# Nanobody replacements against a SnoaL-like protein

The target is a SnoaL-like domain-containing protein from Alphaproteobacteria.

Target sequence: MAVPTEDEIRHFLHEQIELWNAGKREEQTALYRRFAAKELVIEYVGQPVGDGWRTFEHMWDTFGGKVRVEVDLMLVNGSEGACHHRNLRLASGVVNPSIETYRFEEGRLFIRYFYVPTPVQ

Starting nanobody, numbered sequentially along the chain: QVQLVESGGGLVQAGGSLTLSCVASGRTRGIYRMGWFRQAPGKEREFVAAIRRRDGSTNYADSVKGRFTISRDDAKNTVYLQMNSLKPEETAVYYCAARVVLRRGNIEIFHDYWGQGTQVTVSS

Co-folded model of the target and the binder:
Amino acid sequence: MAVPTEDEIRHFLHEQIELWNAGKREEQTALYRRFAAKELVIEYVGQPVGDGWRTFEHMWDTFGGKVRVEVDLMLVNGSEGACHHRNLRLASGVVNPSIETYRFEEGRLFIRYFYVPTPVQ
Amino acid sequence: QVQLVESGGGLVQAGGSLTLSCVASGRTRGIYRMGWFRQAPGKEREFVAAIRRRDGSTNYADSVKGRFTISRDDAKNTVYLQMNSLKPEETAVYYCAARVVLRRGNIEIFHDYWGQGTQVTVSS
Repeated sequence: MAVPTEDEIRHFLHEQIELWNAGKREEQTALYRRFAAKELVIEYVGQPVGDGWRTFEHMWDTFGGKVRVEVDLMLVNGSEGACHHRNLRLASGVVNPSIETYRFEEGRLFIRYFYVPTPVQ
Repeated sequence: QVQLVESGGGLVQAGGSLTLSCVASGRTRGIYRMGWFRQAPGKEREFVAAIRRRDGSTNYADSVKGRFTISRDDAKNTVYLQMNSLKPEETAVYYCAARVVLRRGNIEIFHDYWGQGTQVTVSS
């Protein structure tokens, strides 16, 4: 896929959350494959970067159907985007904020995930 | 900017059915999703169902799949929740919610609007 336009990036950012919340794993995987056919990189900031597709599958295996995501802010500029999310753990009601940045190249997607878990006091 | 009014709550026996309605008014053009949440006494507000305005796609909490159906009437800015085979543990205040997106240039900002809630009581 060529470098996505801003409108294609907005579509991706909206659709990925709706598919996640709906539990539509196969459809979300297909969406990611369309934008990251050549490479997917997912970095949890402060942790080593592993294989992006294994990270993607692990997120589904661990959190699929257990976390609902709400977008509070979305910013798209050129081939890059940034989102502020609230991540609601359904079993506990705990809400964790995250900031995610996205960089799109031709067939490549680079995600940086700033995720701060709620402190236990 | 958006007002939500729920109706249709009440007392129903276990196994029974109830339909909730939510009418949106005000600046409704920015609504991209409407849905239902519920809150039982002493519990967190939990997601029940949502419907996306653009294409009518739906999603449901696992606990209600197959028993509850969300639908819409776009001409009336109304969403409905058909609740079948109700269980006593589904006794709660049910809230209508609308997510509104405001786009200014390259920024989208999302706001939630909530109704006042309607009581649903499921007796044994």

All structures and changes in binding described here are computed, not measured.

## CDR2 and CDR1 along the target's helix

Q: What happens when the starting nanobody's Ser57, in CDR2, changes to Leu?

A: Predicted binding is much stronger. Serine makes no lasting contact, whereas leucine rests against the target's Glu18 and Ala22. It probably covers a nonpolar patch formed by alanine's methyl group and glutamate's carbon stem. This design becomes the template, the best so far, on which further replacements are made and judged.

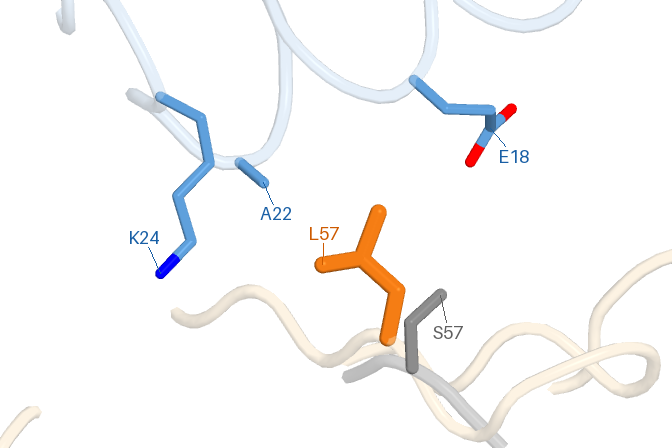
Ser57 to Leu near Glu18, Ala22 and Lys24, with the old side chain gray, the new one orange and target residues blue. The close-ups each come from a single predicted structure, whose polar contacts are dashed; the text goes by what most predictions agree on, which may be fewer bonds.

Q: How does Arg52 to Tyr, also in CDR2, compare with the template?

A: It is predicted to diminish binding. Tyrosine still lies against the target's Glu18 and adds a hydrogen bond to its Asn21, but cannot keep arginine's salt bridge to Glu15. The binder's Arg33 and Arg54 also lose their bridges to Glu18 and Glu15, respectively. This acidic helix seems to suit a positive charge better than a neutral ring, and Arg52 stays.

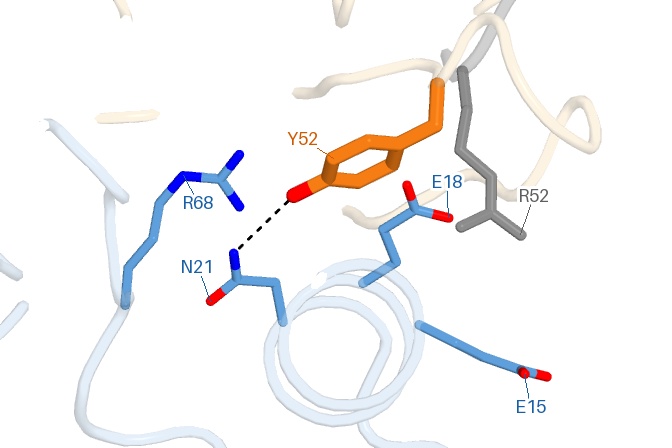
Arg52 to Tyr, with the target's Glu15, Glu18, Asn21 and Arg68.

Q: What follows from Tyr32 to Gly in CDR1?

A: Predicted binding is essentially unchanged. The ring's contact with the target's Glu18 disappears, while the binder's Phe110 gains one with the target's Leu73. The tyrosine appears to contribute little overall, though the template keeps it.

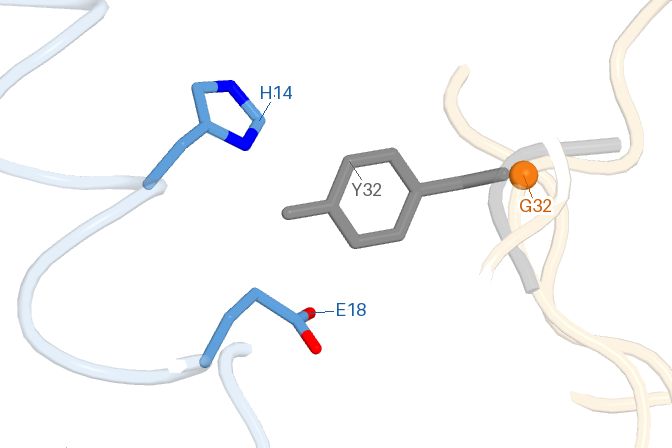
Tyr32 to Gly, with the target's His14 and Glu18.

## CDR3 at the target's strands, and CDR1 again

Q: What does reversing a CDR3 charge, Asp112 to Arg, do?

A: The reversal is computed to be unfavorable. Aspartate pairs with the target's Arg86, while arginine pairs with the target's Glu70. The binder's Arg99 also loses its packing against Glu70 and its salt bridge to Asp72. The new arginine may compete with it for this acidic patch, besides giving up the Arg86 partner. Asp112 is retained.

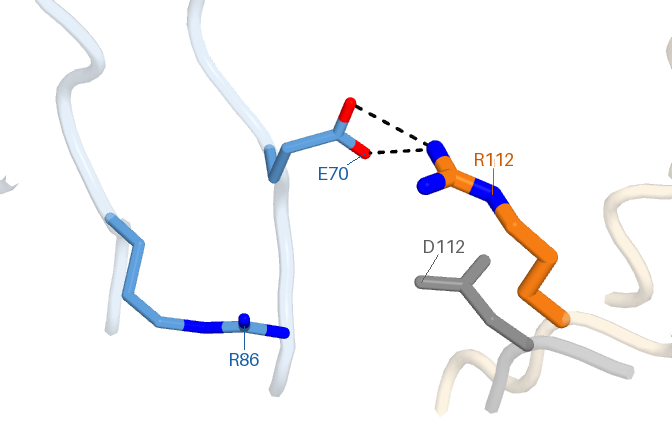
Asp112 to Arg, with the target's Glu70 and Arg86.

Q: Back in CDR1, how does Tyr32 to Asn fare?

A: The replacement is computed to be roughly neutral and is not adopted. Asparagine only grazes the target's Glu18, where tyrosine lay against it. Together with glycine, this suggests that position 32 does not need a ring.

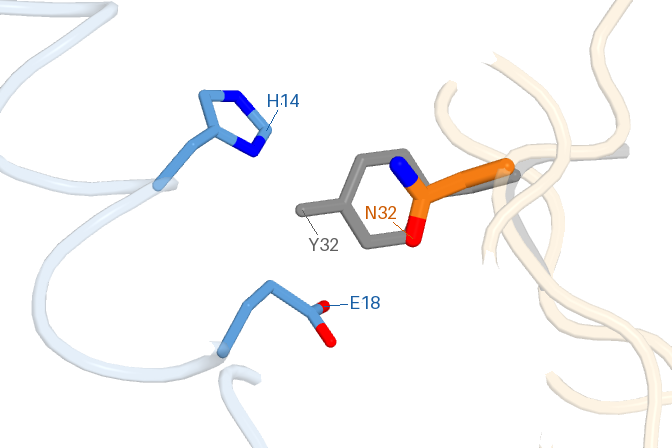
Tyr32 to Asn beside the target's His14 and Glu18.

Q: What is the effect of shortening Ile109 to Val in CDR3?

A: Predicted binding holds about level. Both side chains only brush the target's Asp72 and Leu73, so removing one carbon costs little contact. The template keeps Ile109.

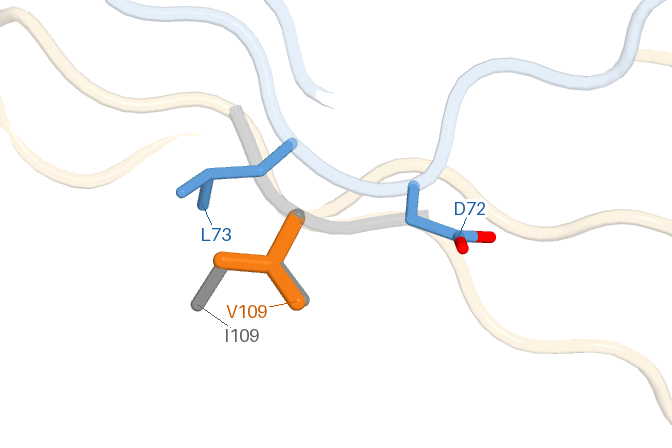
Ile109 to Val, with the target's Asp72 and Leu73.

Q: And Arg99 to Leu, in the same loop?

A: Predicted binding is much weaker. Arginine forms salt bridges with the target's Glu70 and Asp72 and a hydrogen bond to the backbone of Val71. Leucine can do none of this and scarcely reaches Glu70. Although the target's Arg86 is close, this site apparently calls for a long, positively charged hydrogen-bond donor. The replacement is discarded.

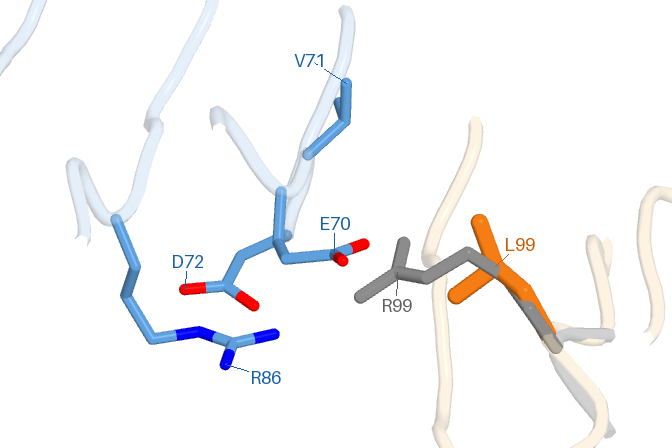
Arg99 to Leu, with the target's Glu70, Val71, Asp72 and Arg86.

## Charge and side-chain size in CDR2 and CDR3

Q: How does Arg54 to Leu in CDR2 turn out?

A: It is predicted to diminish binding, so Arg54 remains. The salt bridge to the target's Glu15 goes, and leucine finds no stable contact in its place. A new hydrogen bond from the binder's Tyr32 to the target's Glu18 apparently does not make up the loss.

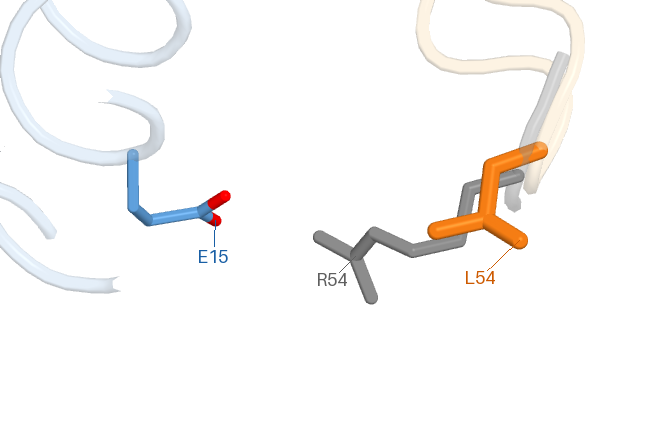
Arg54 to Leu near the target's Glu15.

Q: What results from Leu57 to Arg in CDR2?

A: This is computed to be highly unfavorable. Arginine reaches the target's Glu15 for a salt bridge but gives up leucine's packing against Glu18 and Ala22. Meanwhile, the binder's Arg54 loses its own bridge to Glu15, and Arg52 loses its contact with Glu18. The added charge probably competes for a partner already in use while leaving the nonpolar patch uncovered. Leu57 is kept.

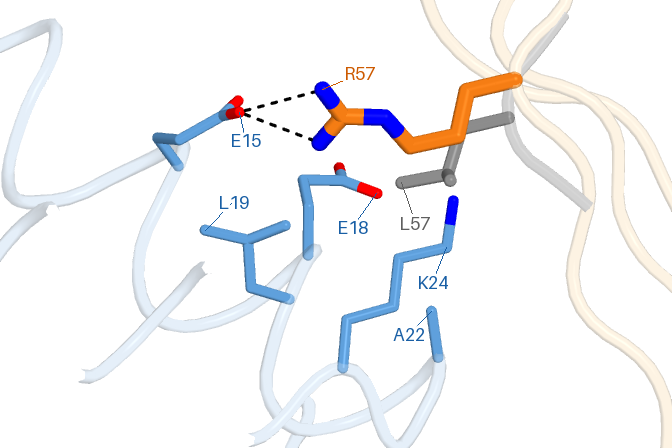
Leu57 to Arg, with the target's Glu15, Glu18, Leu19, Ala22 and Lys24.

Q: What does Arg103 to Leu in CDR3 bring?

A: Predicted binding is far weaker, and the template stands. Arginine forms a salt bridge with the target's Asp7 and lies against its Arg10 despite their like charges. The leucine design cannot be placed reliably on the target, so its contacts offer no explanation. The Asp7 bridge alone is an unlikely cause, since both position 32 designs lose it with little predicted effect.

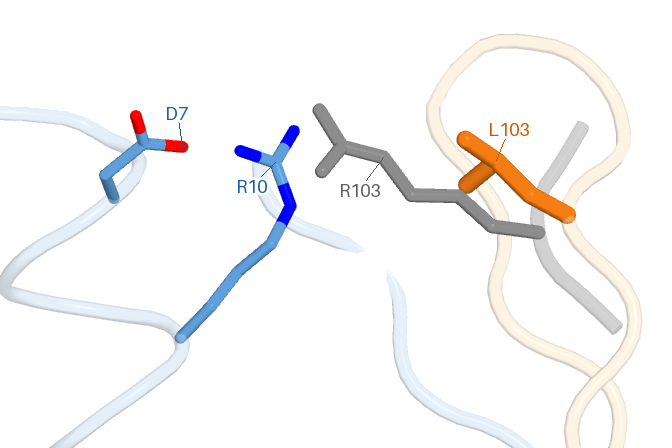
Arg103 to Leu, with the target's Asp7 and Arg10.

Q: What if a CDR2 side chain is removed, with Arg52 to Gly?

A: The removal is predicted to diminish binding sharply and is not carried forward. Glycine has nothing to replace arginine's salt bridge to the target's Glu15 or its packing against Glu18, and it may also loosen the loop. The modelled complex is too uncertain to show which matters more.

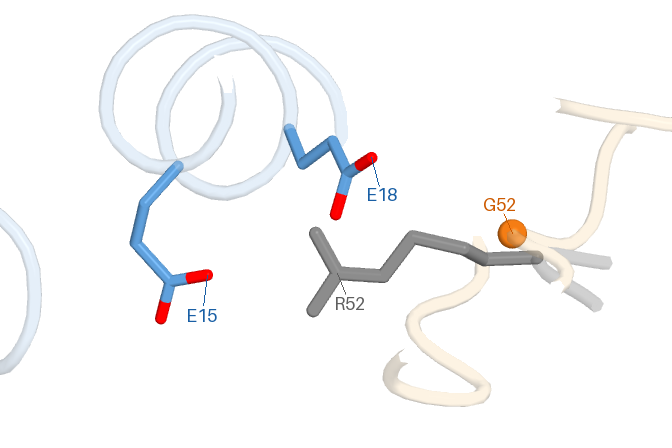
Arg52 to Gly, with the target's Glu15 and Glu18.

Q: How does Arg99 to Lys in CDR3 compare?

A: Predicted binding is stronger, and this design becomes the template. Lysine keeps the salt bridge to the target's Glu70 and the hydrogen bond to the Val71 backbone, but loses the Asp72 bridge and the packing against Glu70. Read alongside leucine, this suggests that the retained polar contacts are the important ones. The contacts do not explain why lysine outdoes arginine, especially as the binder's Glu108 also loses packing against the target's His14 and Met74.

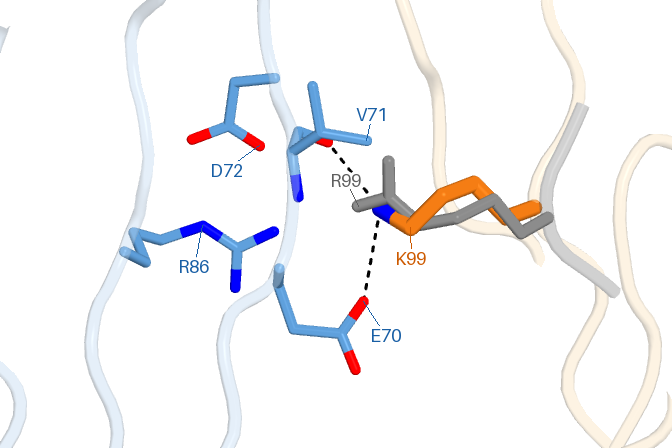
Arg99 to Lys, with the target's Glu70, Val71, Asp72 and Arg86.

Q: With Lys99 in the template, what does Arg52 to Gly do?

A: Predicted binding is weaker, though less drastically than before. Glycine makes no lasting contact, so arginine's interactions with the target's Glu15 and Glu18 vanish. The binder's Arg54 also loses its Glu15 bridge, and its Asp55 now sits near that like-charged glutamate. As with tyrosine, the pattern suggests that Arg52 helps organize this part of CDR2, and it stays.

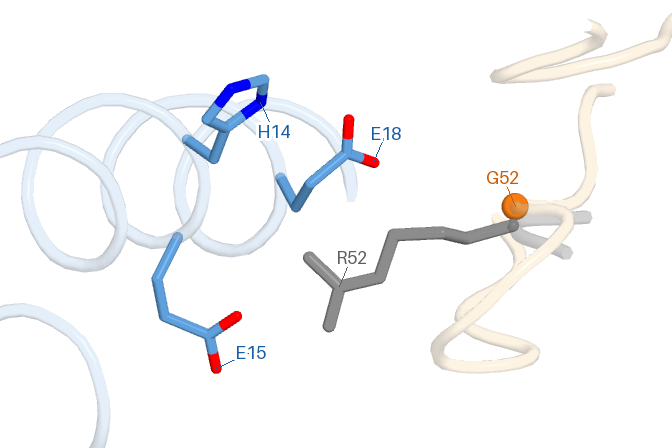
Arg52 to Gly, with the target's His14, Glu15 and Glu18.

## CDR3 beside the target's Leu73

Q: What comes of enlarging Ile109 to Tyr?

A: The change is computed to be about neutral. Tyrosine settles against the target's Leu73, which isoleucine only skims, but the extra contact brings no clear predicted gain. The template is unchanged.

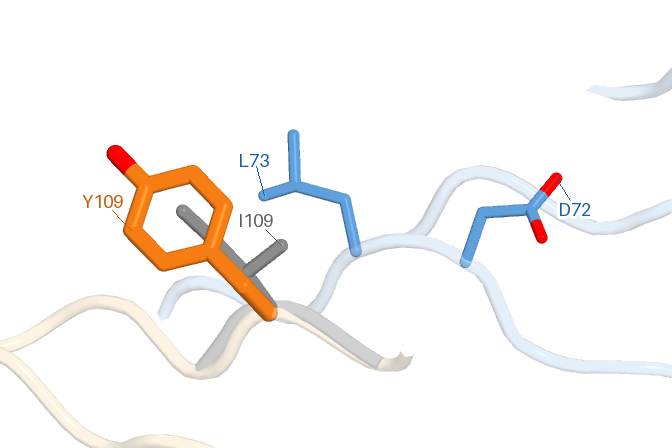
Ile109 to Tyr beside the target's Asp72 and Leu73.

Q: And adding a charge, with Ile109 to Lys?

A: Predicted binding is much the same, so Ile109 remains. Lysine also lies against the target's Leu73 and forms no salt bridge with nearby Asp72. Small, aromatic and charged side chains all fare alike, suggesting a position at the edge of the interface.

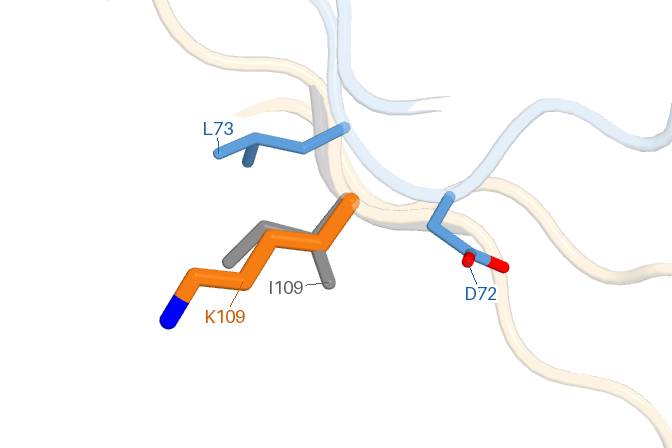
Ile109 to Lys beside the target's Asp72 and Leu73.

## CDR2 between the target's Ala22 and Arg68

Q: What is the outcome of Asn59 to Ser?

A: It is predicted to boost binding and enters the template. Serine keeps the contact with the target's Ala22 and the hydrogen bond to its Arg68, while giving up contact with Asn21. The binder's framework residue Phe47 gains packing against the target's Leu90. A smaller polar side chain may let the surfaces settle closer together.

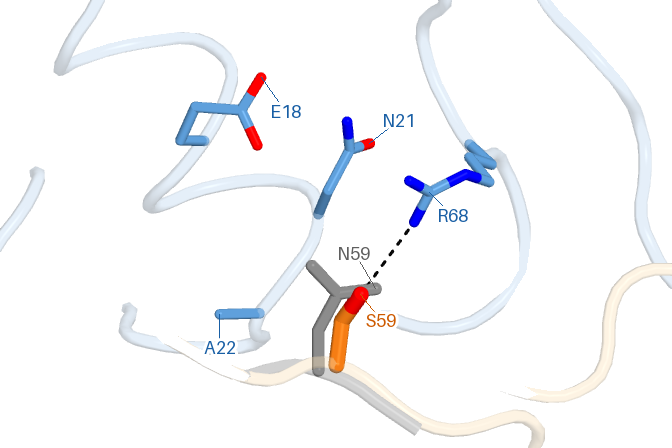
Asn59 to Ser, with the target's Glu18, Asn21, Ala22 and Arg68.

Q: How does Ser59 to Pro perform?

A: It is computed to be unfavorable, and Ser59 is retained. Proline still touches the target's Ala22, but its side chain cannot hydrogen-bond to Arg68. The binder's Arg33 also loses its salt bridge to the target's Glu18. The missing polar group is a likely cause, and proline's rigid backbone may contribute.

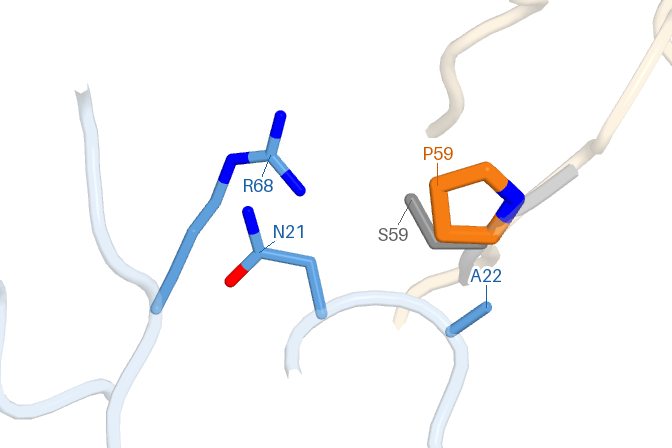
Ser59 to Pro, with the target's Asn21, Ala22 and Arg68.

## What this target wants from a binder

The best design combines Ser57 to Leu, Arg99 to Lys and Asn59 to Ser. Its predicted binding is much stronger than that of the starting nanobody, and its interface is modelled with confidence.

Final sequence: QVQLVESGGGLVQAGGSLTLSCVASGRTRGIYRMGWFRQAPGKEREFVAAIRRRDGLTSYADSVKGRFTISRDDAKNTVYLQMNSLKPEETAVYYCAAKVVLRRGNIEIFHDYWGQGTQVTVSS

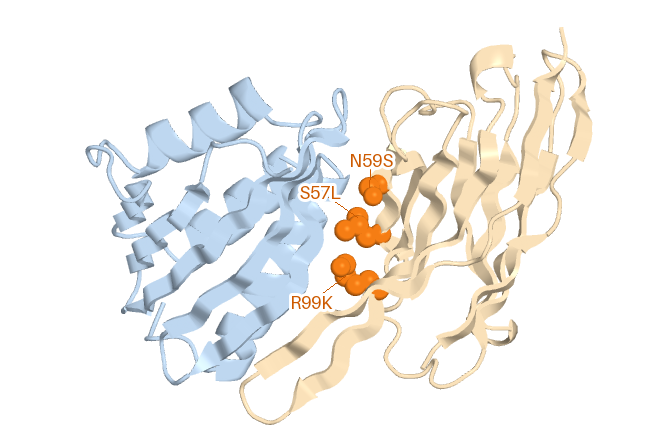
The final complex, with the target pale blue, the binder pale orange and side chains that differ from the start as orange spheres.

Along the target's helix, the predictions favor arginines at binder positions 52 and 54 facing Glu15, and a nonpolar leucine at 57 covering Glu18 and Ala22. Position 59 suits a small polar residue that hydrogen-bonds to the target's Arg68.

At the strands, they favor a positive charge at binder position 99, preferably lysine, reaching the target's Glu70 and Val71 backbone. An acidic residue at 112 pairs with the target's Arg86. Arg103, beside the target's Arg10, is worth keeping, although the reason is unclear.

In the final model, the binder's Asn106, Glu108 and Phe110 form backbone hydrogen bonds with the target's Val76, Met74 and Asp72, and the binder's Arg33 bridges the target's Glu18 and Glu70. These binder positions are never varied, so their preferences remain untested. Positions 32 and 109 tolerate every replacement tried.

The predictions argue against removing the positive side chains at 52, 54, 99 or 103, placing proline at 59, or adding arginine at 57 or 112, where the acidic residue it reaches already has a partner.